# Refining a minibinder against a thioredoxin domain-containing protein

The target is a thioredoxin domain-containing protein from Thermaceae. The binding site centres on a strand and its neighbouring loops.

Target: MGRRSVGVVLAVLSLAATWAAKPGEKAPDFRLADAGGTPYTLASFKGKPVVITFWASWCTVCKAEFPKLHRLAQEYRVPFVVISREPRDTTQVVLSYMKAYPAFLPLVAAPGGDIPAAVADRFKVLGQPWTFVLDGEGRIVNLYAGRVEVEAIRDDLALAGYRGATP

Starting minibinder: MSALKINLSPDISFPESDADGLYEFLIELLEENGMPNDPEAQRALREFRETGDIEVGIDLFAYIAERVN

The two are predicted to dock like this:
């Protein structure tokens, strides 16, 4: 690195534009697909909360959190979506890894749809793991940058109008 | 009421490709959490801007996360 490059553009004045989507705001839409090719948009989740976690195949923190998050996914009748933000993560890599977590809904590139990394950019995700809890209208109830506590997700689902697994 | 907030954990990774976004995010985090003039945070922001070293930004994120929990 000879010169401090203007390519490291620290745009001090663009504060609001770079933050991840905030709680209370409507989440950005997307078009992705599940393992079987079924398309998913934000409207696919209307009427139910959804938990969306952005991850990467090399992210050790993400992978360490998955067992806990998966147990929660097994308790609830709401989607637990996982989306890789790593451009080098192929669909095959993602789906092979997610075989260990059958209660998750991994979303991958759809024909004519979005690229998963571009969806993460649209959500303004800056690191991983990065978790959003949405209500049934697609509004962000809460946002977690980094490791998440399972009980916090339970509280968010309750605020979104959903209790845990039925008795 | 203000139940809506960002929850921070120092257990996170930030890739170098997001350094500009991370810098701006850290400024907003400090503002949102009542720390815009925290002297340690301001020193770290200046170092991050001057060096572009992602590890400086990550360390500042962890510093904030530990104080807002």
């Amino acid at each position: 690195m000879g010169r401090r490059s203007v390519g490291v553009v620290l745009a001090v004045l663009s504060l609001a534009a770079t933050w991840a989507a905030k709680p209370g705001e409507k989440a950005p839409d997307f078009r992705l697909a599940d393992a079987g090719g079924t398309p998913y948009t934000l409207a696919s989740f209307k009427g139910k909360p959804v938990v969306i976690t952005f991850w990467a195949s090399w992210c050790t923190v993400c992978k360490a959190e998955f067992p806990k998050l998966h147990r929660l996914a097994q308790e609830y009748r709401v989607p637990f979506v996982v989306i890789s933000r790593e451009p080098r993560d192929t669909t095959q890599v993602v789906l092979s890894y997610m075989k260990a977590y059958p209660a998750f809904l991994p979303l991958v590139a759809a024909p004519g749809g979005d690229i998963p990394a571009a969806v993460a950019d649209r959500f303004k995700v800056l690191g991983q793991p990065w978790t959003f809890v949405l209500d049934g209208e697609g509004r962000i109830v809460n946002l977690y940058a980094g490791r998440v506590e399972v009980e916090a997700i339970r509280d968010d689902l309750a605020l979104a109008g959903y209790r845990g697994a039925t008795p | 009421m203000s139940a809506l907030k960002i929850n921070l954990s120092p257990d996170i990774s930030f890739p170098e490709s997001d350094a500009d976004g991370l810098y701006e995010f850290l400024i907003e985090l400090l503002e949102e959490n009542g720390m815009p003039n925290d002297p340690e945070a301001q020193r770290a922001l200046r170092e991050f801007r001057e060096t572009g070293d992602i590890e400086v930004g990550i360390d500042l994120f962890a510093y904030i996360a530990e104080r807002v929990n």

Binder residues 7 to 9 pair with the target strand that runs from Asn142 to Ala145, while the binder's first helix lies against the target's Trp19, Leu126 and Trp130. All structures here are computed, and every effect comes from comparing modelled interfaces rather than from measurement.

## Step 1: S9Y+D11V+R49W

Swapped into the starting design, S9Y+D11V+R49W severely impairs predicted binding. The binder's Ser9 originally sits against the target's Gly146 and Arg147, and its Asp11 forms a salt bridge with that arginine. The variant cannot be placed reliably. Tyrosine may crowd the strand, and valine cannot pair with a charge, though Trp49 could also contribute.

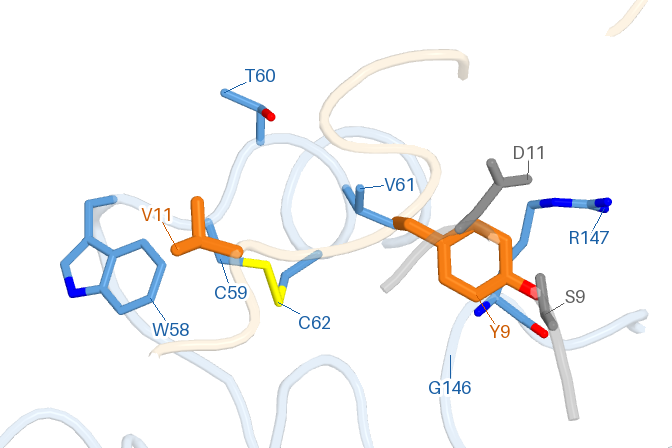
S9Y+D11V overlaid on the earlier pose near target Gly146 and Arg147, with old side chains gray, new ones orange and target residues blue. The close-ups each come from a single predicted structure, whose polar contacts are dashed; the discussion ignores those that don't recur across predictions.

## Step 2: E24G

E24G has essentially no effect on predicted binding. Glu24, in the binder's first helix, only grazes the target's Ala11 and Ser14, so glycine probably gives up little. The starting design stays.

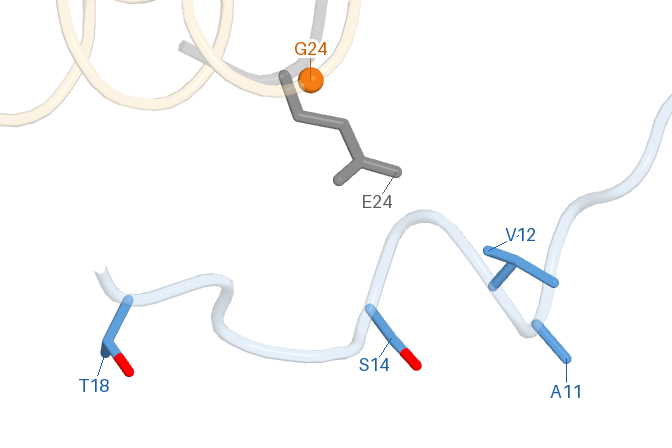
E24G near target Ala11, Ser14 and Thr18.

## Step 3: S9Q

Against the starting design, S9Q is a predicted regression. The binder's Ser9 shares a backbone hydrogen bond with the target's Ala145, but with glutamine the binding pose becomes uncertain. This isolated change, like the earlier tyrosine, suggests that the strand pairing favors a small side chain here.

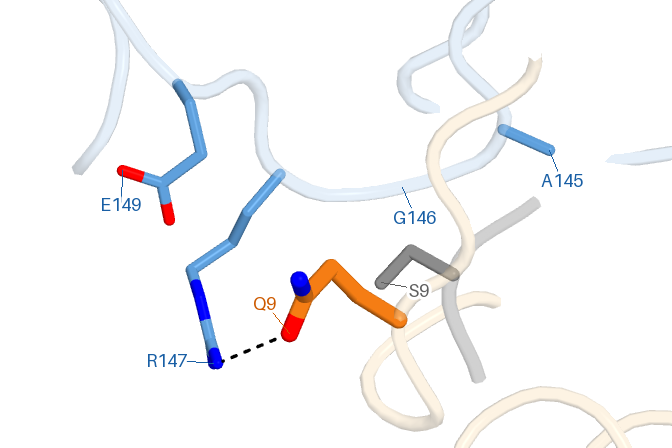
S9Q beside target Ala145, Gly146 and Arg147.

## Step 4: K5F+I12L

K5F+I12L seems to diminish predicted affinity sharply, leaving no dependable pose. The binder's Lys5 is peripheral, whereas its Ile12 nestles against the target's Trp130, Ala145 and Gly146. Leucine is similarly hydrophobic but branches farther from the backbone and may fit poorly, although Phe5 could equally be responsible.

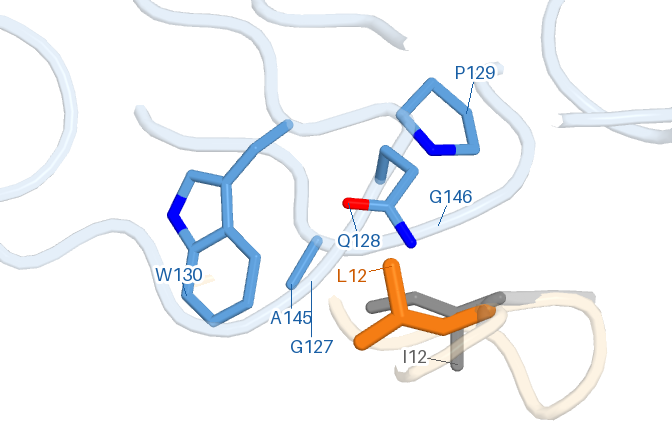
I12L among target Trp130, Ala145 and Gly146.

## Step 5: K5P+P15S

Introducing K5P+P15S boosts predicted binding, and this becomes the best design so far. The binder's Pro5 rests on the target's Pro23, which lysine only brushed. At binder position 15, serine trades faint contacts around the target's Leu126 for one with Trp58. The new ring packing or a freer loop could explain the gain.

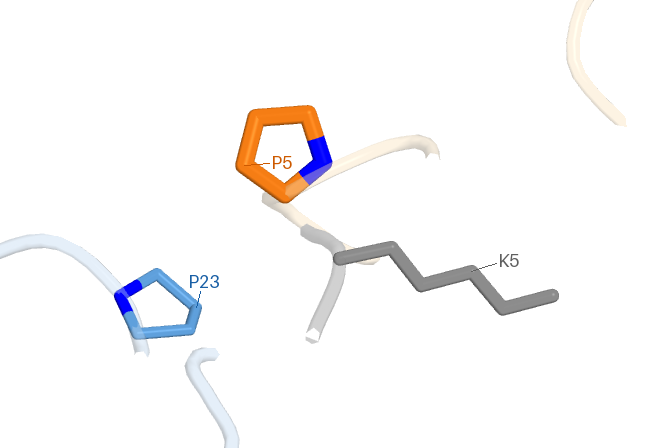
K5P next to target Pro23.

## Step 6: L8W+I12S+R49I

L8W+I12S+R49I weakens predicted binding and is dropped. The binder's Ser12 reaches the target's Val61 and hydrogen-bonds to the Arg147 backbone, but gives up isoleucine's packing on Trp130, Ala145 and Gly146. The binder shifts, and its Asp11 loses a backbone bond to Arg147. Trp8 and Ile49 make little or no contact. New hydrogen bonds may be poor compensation for lost hydrophobic packing.

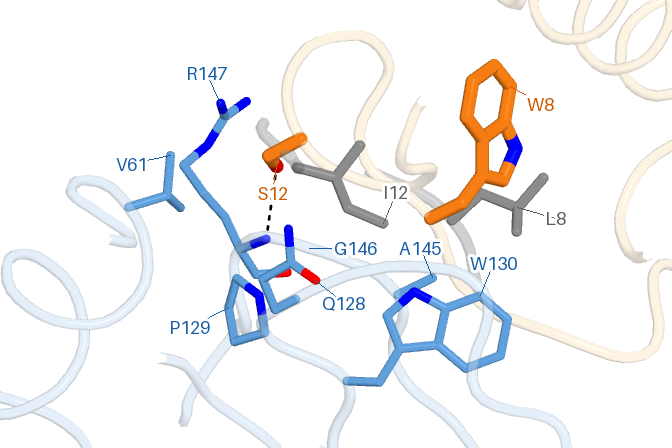
I12S+L8W near target Val61, Trp130, Ala145 and Arg147.

## Step 7: I12M+E24D+F25M

For I12M+E24D+F25M, the prediction is a step back from the best design so far. The binder shifts, with Asp24 clear of the target. Its Met12 adds contacts with the target's Gly127 and Gln128, and its Met25 keeps phenylalanine's partners, Trp19, Leu126 and Trp130. Contacts alone do not explain the decline, though flexible methionines may hold these positions less firmly.

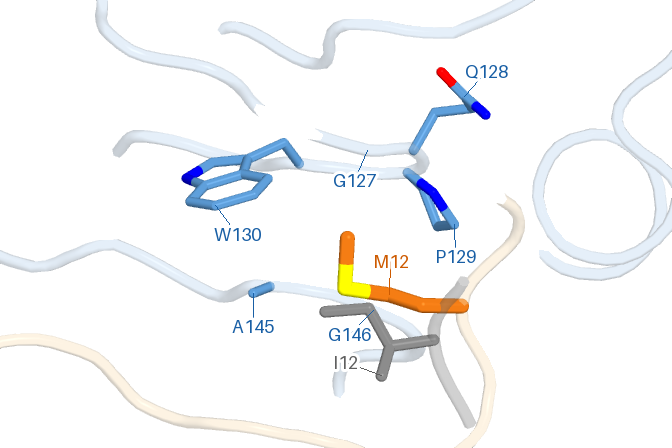
I12M beside target Gly127, Gln128, Trp130 and Ala145.

## Step 8: L8E+L22F+R49L

L8E+L22F+R49L appears to cut predicted affinity steeply, and no trustworthy pose emerges. All three original residues only skim the target, with the binder's Leu22 near the target's Leu126. A charge at position 8 or extra bulk at 22 might disturb the binder's own fold.

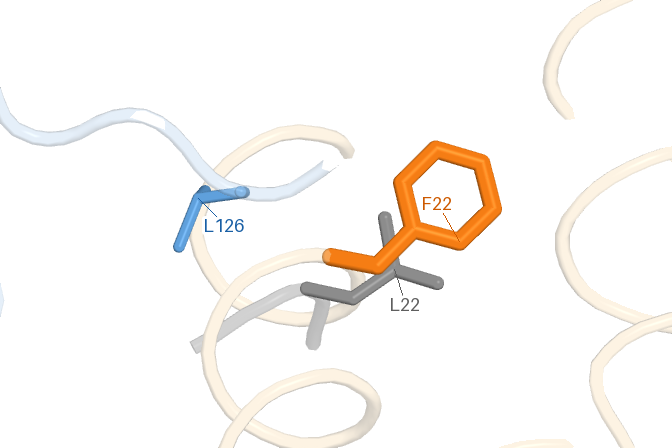
L22F overlaid on the earlier pose near target Leu126.

## Step 9: S13M+L26A+N37D

Added to the best design so far, S13M+L26A+N37D strengthens predicted binding and is carried forward. The binder's Met13 gives up serine's side-chain hydrogen bonds to the target's Gln128 but retains the backbone ones, and now lies across Trp58, Cys59, Thr60 and Val61. A long nonpolar side chain plausibly suits this largely hydrophobic patch. Ala26 and Asp37 lie off the interface, though they may contribute indirectly.

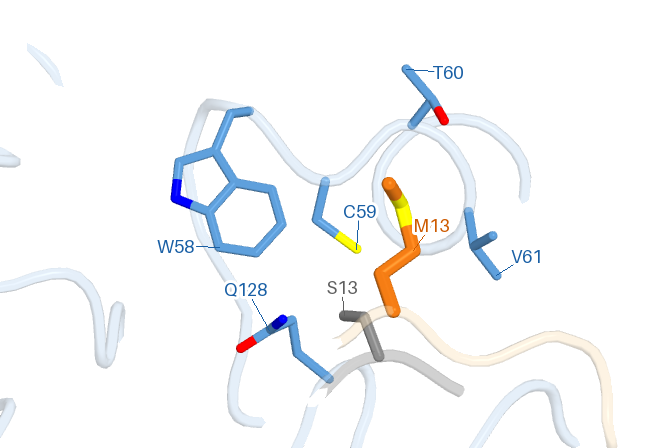
S13M with target Trp58, Cys59, Thr60, Val61 and Gln128.

## Step 10: L8R+E28N+R49T

L8R+E28N+R49T greatly weakens predicted binding, and the pose is unreliable. The binder's Glu28 had leaned on the target's Trp19, which the shorter asparagine may not reach. Its Leu8 again becomes charged, while Arg49 had no lasting contact. The effects cannot be separated.

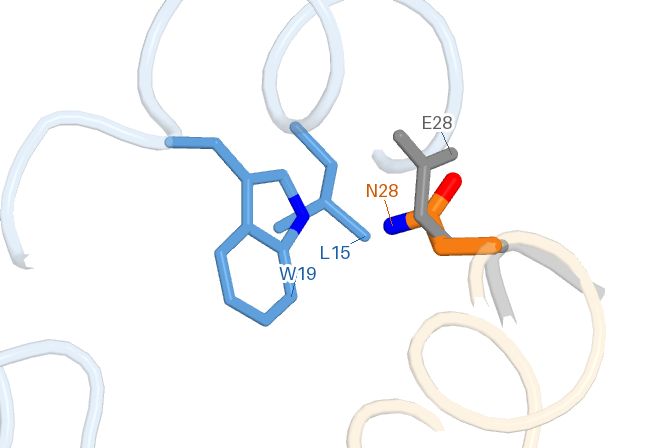
E28N overlaid on the earlier pose near target Leu15 and Trp19.

## Step 11: I6L+S15V

Compared with the best design so far, I6L+S15V is a predicted regression. The binder's Leu6 still meets the target's Leu143, and its Val15 still meets Trp58, so the contacts offer no clear explanation. Altered branching might strain these loops.

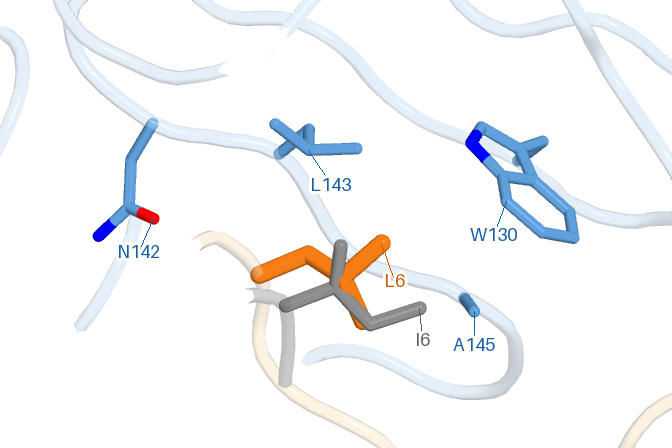
I6L near target Trp130, Leu143 and Ala145.

## Step 12: Y23L+F48L

Y23L+F48L seems to lower predicted affinity drastically. Neither helical position holds onto the target before or after, yet the binder shifts. The two aromatic rings may support the binder's own structure.

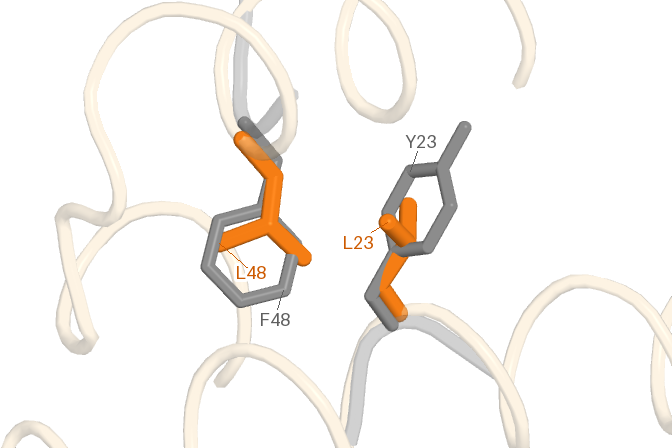
Y23L+F48L, with the old binder overlaid on the new pose and no target residue close enough to draw.

## Step 13: I12Q+M13F

Swapping in I12Q+M13F badly impairs predicted binding and leaves the pose in doubt. Glutamine puts a polar group where the binder's Ile12 met the target's Trp130 and Ala145. Phenylalanine may be too rigid to follow methionine's path across the target's Trp58 to Val61. Either could be costly.

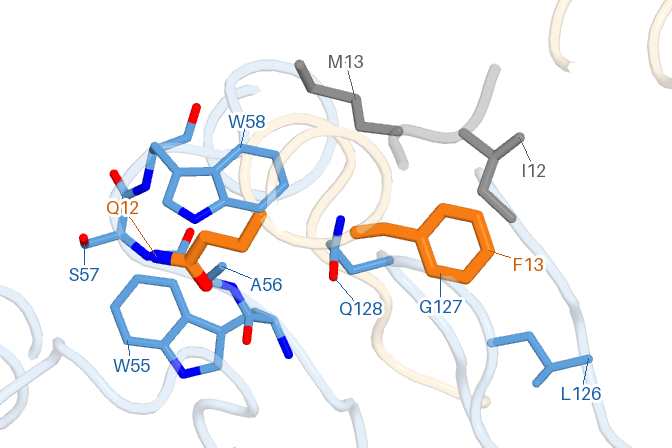
M13F+I12Q overlaid on the earlier pose near target Trp58, Gly127 and Gln128.

## Step 14: I58T

I58T greatly improves predicted binding, giving a new best design so far. This position in the binder's third helix has no persistent target contact with either residue, and the binder's Ile12 even loses a recently gained contact with the target's Gln128. The interface does not account for the gain; a smaller, more polar residue may help the binder's helices settle.

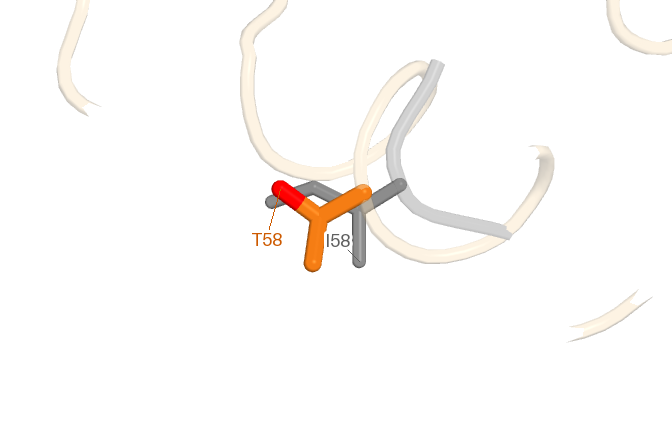
I58T, with no target residue close enough to draw.

## Step 15: P36S+Q42R+D59R

With P36S+Q42R+D59R, the prediction is about level with the best design so far, which is retained. All three binder positions stay off the interface, probably explaining why even a charge reversal matters little.

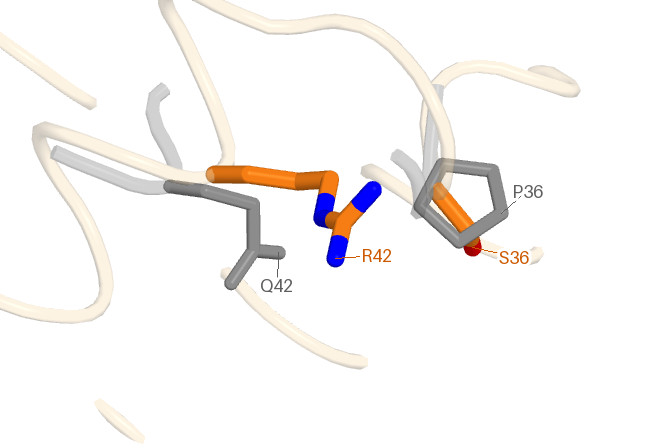
P36S+Q42R, with no target residue close enough to draw.

## Step 16: P36S+Q42R

P36S+Q42R seems to leave predicted affinity intact and is not adopted. Neither residue engages the target. The pose shifts and the binder's Ile6 reaches the target's Trp19, without evident benefit.

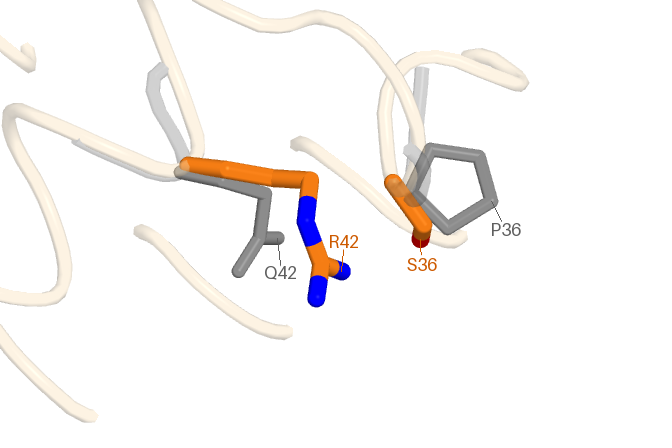
P36S+Q42R, with the old binder overlaid on the new pose and no target residue in range.

## Step 17: P36S+V56I

Placed in the best design so far, P36S+V56I does not appreciably alter predicted binding and is left out. The pose moves, but both the binder's loop residue 36 and its helical residue 56 remain clear of the target.

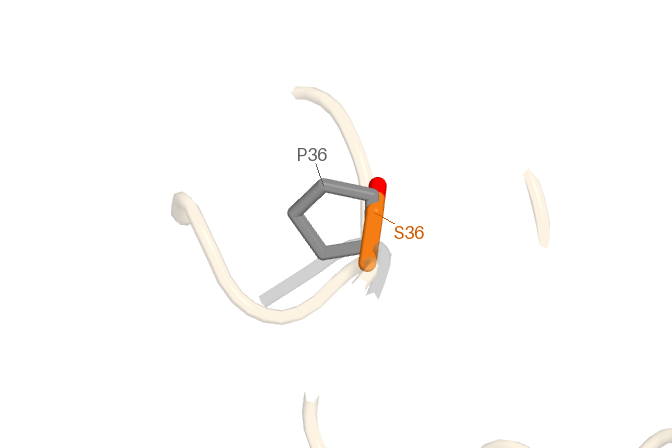
P36S, with the old binder overlaid on the new pose and no target residue in range.

## What the target wants from a binder

The best design overall, from step 14, carries K5P+S13M+P15S+L26A+N37D+I58T. It has a confidently modelled interface and is predicted to bind far better than the start.

Final design: MSALPINLSPDIMFSESDADGLYEFAIELLEENGMPDDPEAQRALREFRETGDIEVGTDLFAYIAERVN

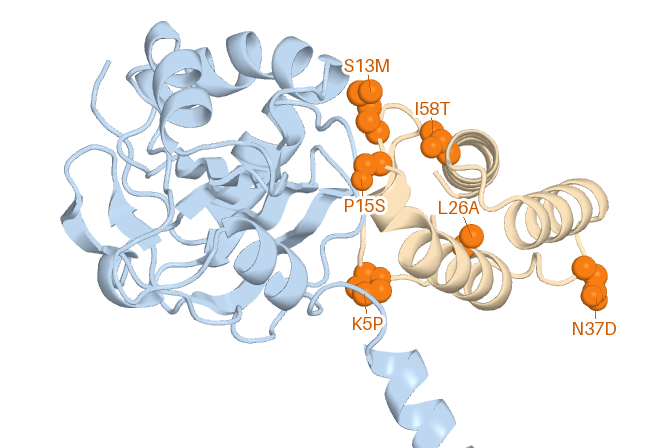
The final complex, with the target pale blue, the binder pale orange and side chains that differ from the start as orange spheres.

The predictions favor a binder strand that pairs through Asn7 and a small Ser9 with the target's Leu143 and Ala145, followed by an acidic Asp11 facing the target's Arg147. They favor a branched, hydrophobic Ile12 against the target's Trp130 and Ala145, and a flexible, nonpolar Met13 across its Trp58 to Val61. In the binder's first helix, the favored design keeps Asp18 paired with the target's Arg85 and an aromatic Phe25 against Trp19, Leu126 and Trp130. Away from the interface, threonine is strongly preferred to isoleucine at binder position 58.

The predictions argue against enlarging binder residue 9. They also discourage replacing Ile12, putting a charge at position 8 or removing the rings at 23 and 48, although those changes are only seen in combinations.